# Fitting a nanobody to the alpha subunit of a bacterial Phe-tRNA synthetase

The target is the phenylalanyl-tRNA synthetase alpha subunit from the Bacteroidota/Chlorobiota group, possibly only one domain of it.

Target sequence: MKKDIEFPQIENVFVTIAKNEEKDMWQVYLLNRHQEQLDTVMVTSKGYGKKGGKEQKTSVLRHMIPQIEPGEYALIEPIDQQVFHLNNEYWVSFFIKGQLYDKKYIFVPETIIQDNLSFIKELGMQGVLHQ

Starting nanobody: QVQLQESGGGLVQAGGSLRLSCAASGRLNSNSVMGWFRQAPGKEREFVAAIYLEDDETNYADSVKGRFTISRDNAKNTVYLQMNSLKPEDTAVYYCAAIYYSSRSYAQAYWGQGTQVTVSS

Every structure and every verdict here is a structure prediction model's opinion of the interface; nothing was measured in a lab. Residues are numbered sequentially along each chain.

## CDR3 beside Asp102 and Lys104

The first mutant put aspartate in place of Ser103, in the nanobody's CDR3 loop. In the starting design, which was the first incumbent, Ser103 made no steady contact with the target. For this substitution, the model expected binding to rise, so aspartate was carried forward. The new side chain had no steady target contact either. It brought a negative charge to the loop, but the modelled contacts don't show how that helped, and the gain is best left unexplained.

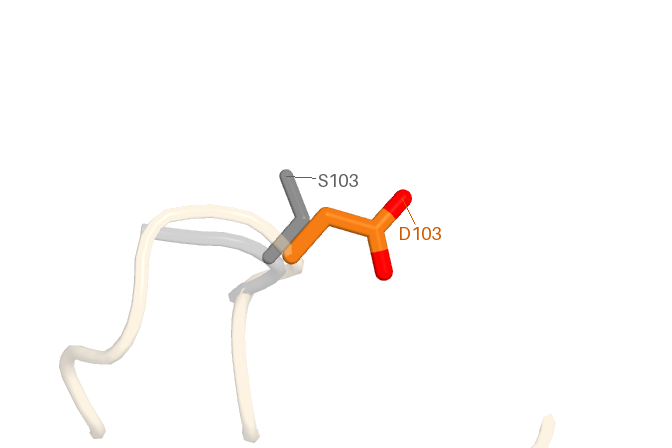
Aspartate in place of the binder's Ser103, old side chain in gray and new one in orange; target residues are blue in these close-ups, but none is close enough to be drawn here. In every panel, a dashed line is a polar contact in that particular model; only those that persist from model to model count as bonds in the text.

Next came aspartate in place of Ala107, also in CDR3. Ala107 sat against the target's Asp102, and its backbone hydrogen-bonded to the same residue. Swap in aspartate and the binder ended up, by prediction, a far weaker one; the incumbent stayed as it was. The model could no longer place this residue against the target with any confidence. The likely reason is charge: the substitution set a second acid next to Asp102, and like charges repel.

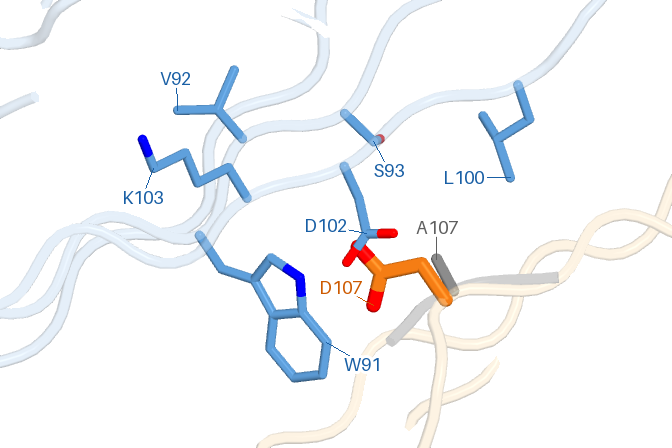
Aspartate in place of the binder's Ala107, laid onto the earlier design's pose, with target residues including Trp91, Leu100 and Asp102.

## CDR2 across from Arg62

The third mutant moved to CDR2, with aspartate in place of Glu57. Glu57 lay against the target's Arg62 and formed a salt bridge with it. The predicted call: enhanced binding, and the shorter acid joined the incumbent. Asp57 kept the salt bridge but lost the broader contact. Elsewhere, the binder's Asn31 now touched Trp91 and its Glu54 reached Lys46 with a salt bridge, while Ala109 lost its contact with Leu100. Perhaps the smaller acid kept the useful charge and let the neighboring contacts settle differently, though the model doesn't prove that link.

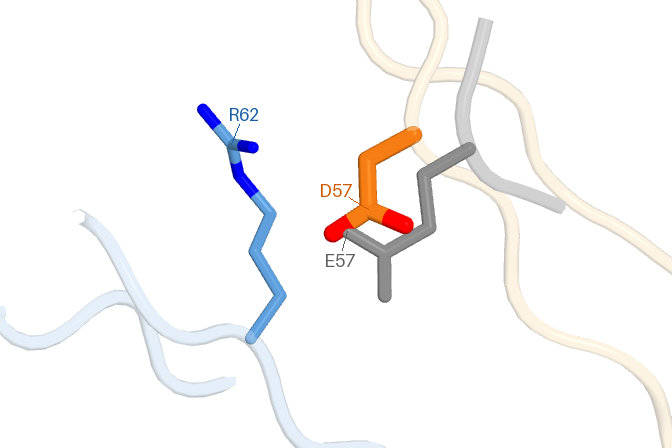
Aspartate in place of the binder's Glu57, with the target's Arg62.

## Along CDR3, from Trp91 to Phe7

Arginine in place of Tyr101 was the next substitution. Tyr101, in CDR3, rested on the target's Trp91 and Ser93 and hydrogen-bonded to Ser93. With arginine there, the predicted interaction was reinforced, and the incumbent took on its third change. Arg101 kept its contact with Trp91 and the hydrogen bond to Ser93, though it no longer lay against Ser93, and Ala109 regained Leu100. A plausible reason is that arginine is long enough to cover an aromatic surface and polar enough to keep the hydrogen bond.

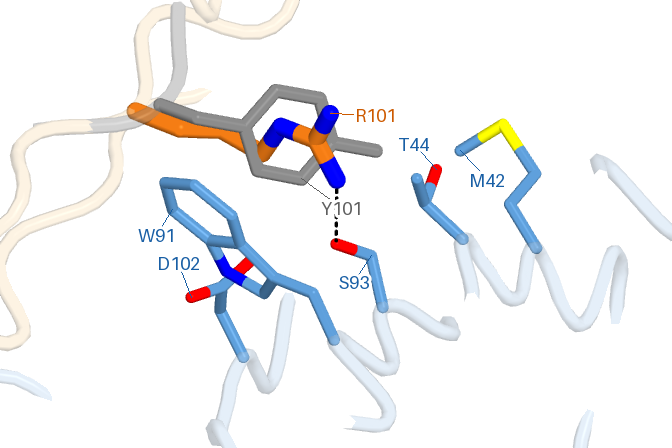
Arginine in place of the binder's Tyr101, with target residues including Trp91, Ser93 and Asp102.

Aspartate in place of Ala107 then came round again, this time in an incumbent carrying Asp103, Asp57 and Arg101. Here Ala107 touched both Phe7 and Asp102 of the target. Relative to the incumbent, the model made this mutant a much poorer binder of the target, and alanine stayed. This time Asp107 was placed, still touching Asp102 but with its like charge close by. The contact with Phe7 was gone, and so was Arg101's hydrogen bond to Ser93. Repulsion between the two acids again looks like the simplest explanation.

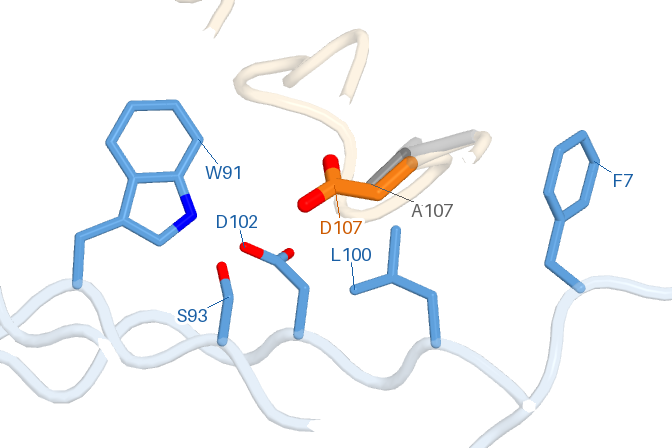
Aspartate in place of the binder's Ala107 in the later design, with target residues including Phe7, Trp91 and Asp102.

The following mutant had glutamate in place of Asp103. In the incumbent, Asp103 now formed a salt bridge with the target's Lys104, a contact not seen when that aspartate first went in. For glutamate, the model expected binding to hold, and aspartate was retained. Glu103 kept the salt bridge and also touched Trp91. The two side chains carry the same charge, which may be why the extra length made no real difference.

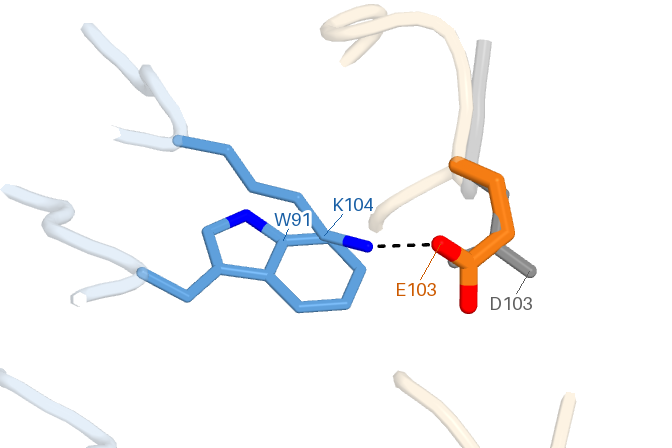
Glutamate in place of the binder's Asp103, with the target's Trp91 and Lys104.

Arginine in place of Tyr106 tested the part of CDR3 near Phe7, the target residue that Tyr106 leaned against. Swap in arginine and the binder ended up, in the model's view, binding just like the incumbent, which was left unchanged. Arg106 still covered Phe7, and that preserved contact may explain the level result. Arg101 lost its hydrogen bond to Ser93 here, yet the prediction did not drop.

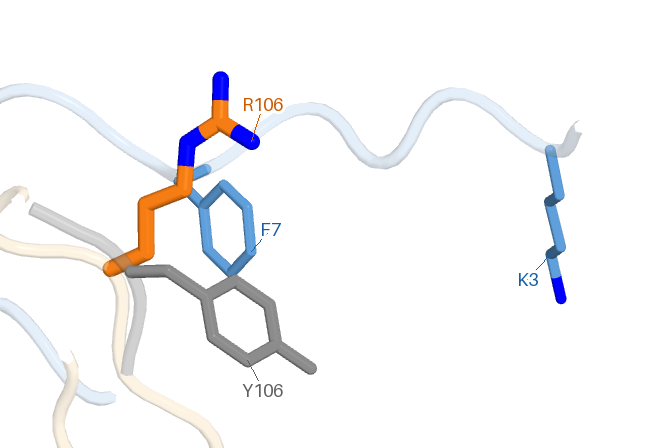
Arginine in place of the binder's Tyr106, with the target's Lys3 and Phe7.

## Tyr52, Ile99 and Asn31

Back in CDR2, glutamine took the place of Tyr52, whose side chain lay against the target's Arg62. The predicted call: greatly reduced binding. Tyrosine stayed. The model found no dependable placement for Gln52. Glutamine is polar but has no aromatic ring, so the likely loss is the flat surface that tyrosine offered to arginine.

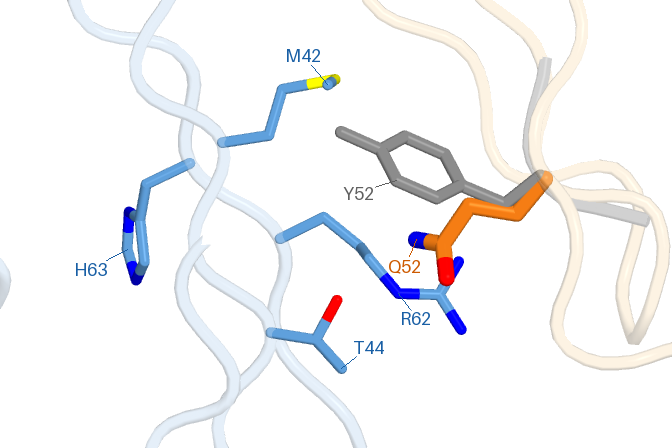
Glutamine in place of the binder's Tyr52, laid onto the earlier design's pose, with target residues including Met42, Thr44 and Arg62.

The next mutant carried arginine in place of Ile99, in CDR3. Ile99 nestled among Met42, Phe95 and Leu100 of the target, all of them hydrophobic. With arginine there, the predicted interaction was badly undermined, and the incumbent kept its isoleucine. Arg99 had no position the model could trust. A charged side chain is costly to bury among greasy neighbors, which probably accounts for the size of the drop.

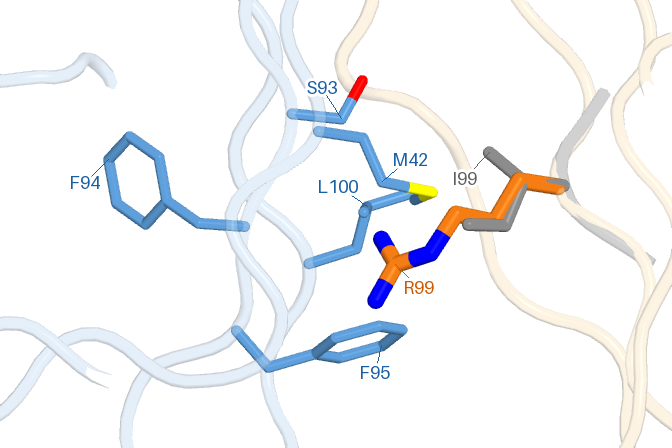
Arginine in place of the binder's Ile99, laid onto the earlier design's pose, with target residues including Met42, Phe95 and Leu100.

Threonine in place of Asn31 was the substitution in CDR1. Asn31 touched the target's Trp91. Relative to the incumbent, the model made this mutant an equivalent binder of the target, and asparagine was kept. Thr31 still met Trp91. Further away, Glu54 lost its salt bridge with Lys46, and the binder's Glu44 came near the target's Asp39, an acid beside an acid. Both small polar side chains could touch the tryptophan, which may be all this position needs.

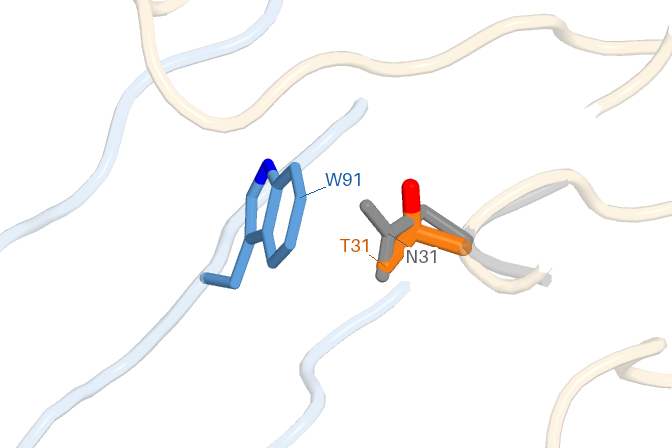
Threonine in place of the binder's Asn31, with the target's Trp91.

## CDR2 and CDR3 around Arg62, Lys104 and Phe95

Phenylalanine in place of Tyr52 removed only a hydroxyl group from the side chain resting on Arg62. For this mutant, the model expected binding to fall, and tyrosine held its place. Phe52 still lay against Arg62, so the ring alone kept the contact but not the full predicted strength. The missing hydroxyl's polarity may matter. Other contacts shifted too: Arg101 lost its hydrogen bond to Ser93, and Glu44 came close to the like-charged Asp39.

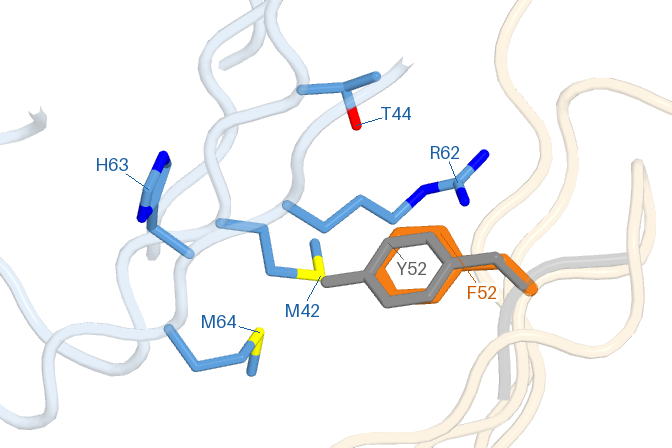
Phenylalanine in place of the binder's Tyr52, with target residues including Met42, Arg62 and Met64.

At position 103, serine replaced the aspartate that held a salt bridge with Lys104, restoring the starting residue in the newer background. Swap in serine and the binder ended up, as predicted, on a par with the incumbent, which kept aspartate. Ser103 made only slight contact with Trp91 and Lys104. Losing the salt bridge cost nothing noticeable, so this charge pair was probably not carrying much of the predicted binding by this stage.

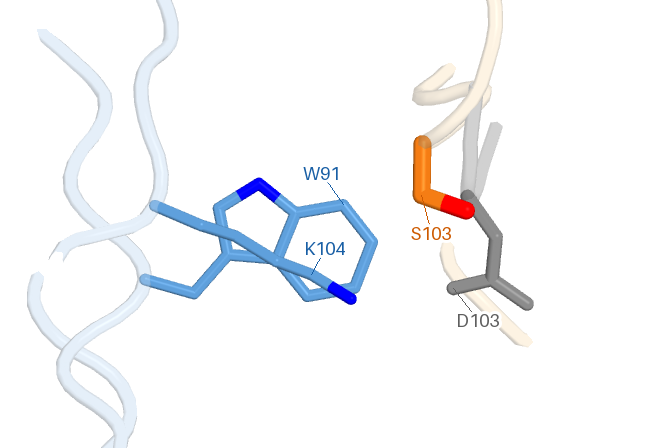
Serine in place of the binder's Asp103, with the target's Trp91 and Lys104.

Isoleucine in place of Tyr52 offered Arg62 a greasy side chain without a ring. The tyrosine was still lying against that arginine in the incumbent. The predicted call: greatly reduced binding, with no change to the incumbent. As with glutamine, the model could not settle on a placement for the new residue. Hydrophobic bulk alone apparently did not replace an aromatic ring beside Arg62.

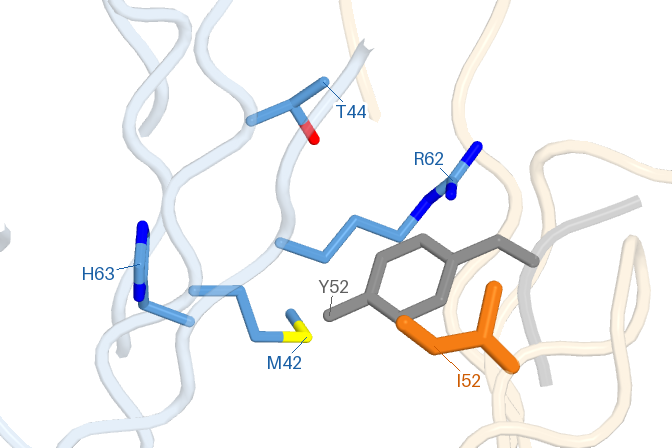
Isoleucine in place of the binder's Tyr52, laid onto the earlier design's pose, with target residues including Met42, Thr44 and Arg62.

Glycine in place of Ala109 trimmed a single methyl group from CDR3. Ala109 touched Phe95 and Leu100 of the target. With glycine there, the predicted interaction was undermined, and alanine remained. Gly109 kept only a faint contact with Leu100, and Ile99 lost its hold on Phe95. New contacts appeared, including a salt bridge between Arg101 and the target's Asp102, but they did not make up the difference. The lost methyl probably mattered because the surface here is hydrophobic.

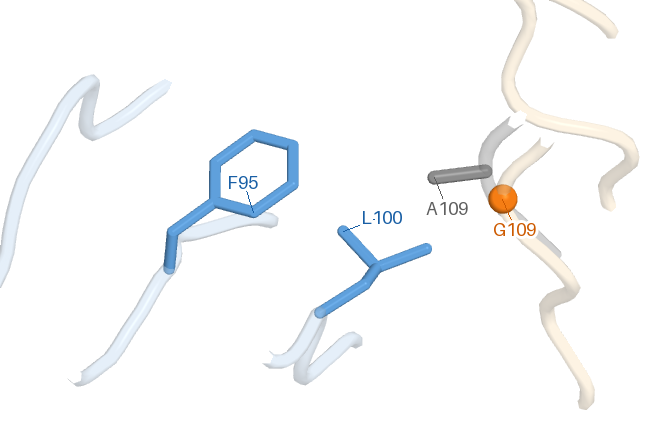
Glycine in place of the binder's Ala109, with the target's Phe95 and Leu100.

Serine in place of Asn59 shortened a CDR2 side chain that rested on the target's Met64. Relative to the incumbent, the predicted mutant was an equivalent binder of the target, and asparagine stayed. Ser59 only grazed Met64. That so much contact could go without a predicted penalty suggests that this edge of the interface contributes little.

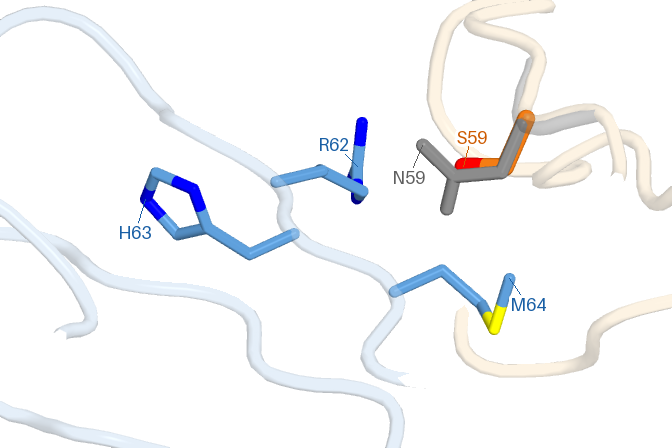
Serine in place of the binder's Asn59, with the target's Arg62, His63 and Met64.

Asparagine in place of Ala107 put a polar but uncharged side chain where alanine touched Phe7 and Asp102. For this mutant, the model expected binding to fall, so alanine was kept. Asn107 still met Asp102 but no longer touched Phe7, and Arg101 lost its hydrogen bond to Ser93. With no charge to blame, the added size and polarity are the likelier problem.

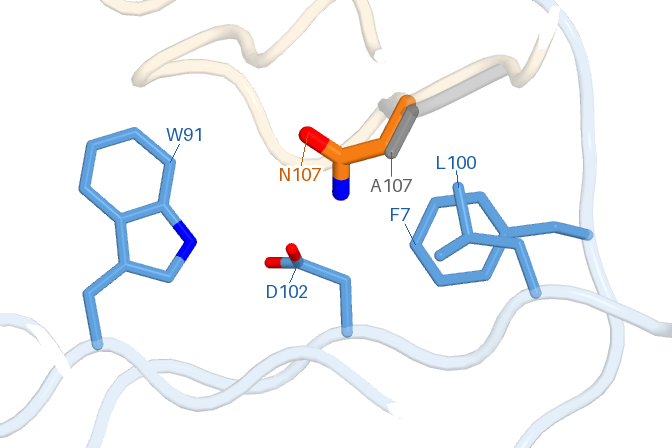
Asparagine in place of the binder's Ala107, with target residues including Phe7, Trp91 and Asp102.

The overall best was therefore the design carrying Asp103, Asp57 and Arg101, predicted to bind far better than the starting nanobody.

Final sequence: QVQLQESGGGLVQAGGSLRLSCAASGRLNSNSVMGWFRQAPGKEREFVAAIYLEDDDTNYADSVKGRFTISRDNAKNTVYLQMNSLKPEDTAVYYCAAIYRSDRSYAQAYWGQGTQVTVSS

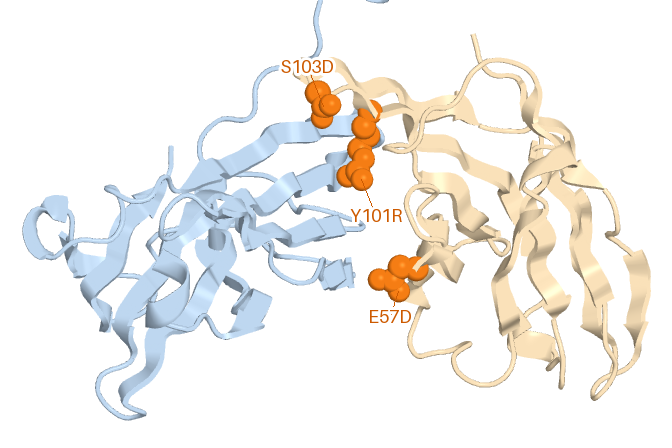
The whole final complex, target in pale blue and binder in pale orange, with the side chains that differ from the start as orange spheres.

## What this target wants from a binder

The predictions favor a binder that treats Arg62 as a main anchor. Position 52 calls for tyrosine: phenylalanine kept the contact but was predicted weaker, while glutamine and isoleucine fared far worse. Acids suit the same arginine, and at position 57 the shorter aspartate was preferred to glutamate. Glu54 and Asp55 also form salt bridges there, though neither was varied.

Around Met42, Phe95 and Leu100, the predictions favor hydrophobic side chains. Isoleucine suits position 99, where arginine was heavily disfavored, and position 109 needs at least alanine's methyl group. Position 107, between Phe7 and Asp102, favors a small, nonpolar residue. Asparagine weakened the prediction there and aspartate did so severely, in two different backgrounds, so an acid facing Asp102 is the clearest thing to avoid.

At position 101, arginine was preferred to tyrosine over Trp91 and Ser93. Its hydrogen bond to Ser93 seems helpful at most, since one mutant lost it without a predicted penalty.

Other positions look forgiving. Asparagine and threonine were equivalent at 31, asparagine and serine at 59, and tyrosine and arginine at 106. Position 103 is less clear: aspartate improved the starting design, yet serine and glutamate later matched it, so its benefit may depend on the rest of the interface.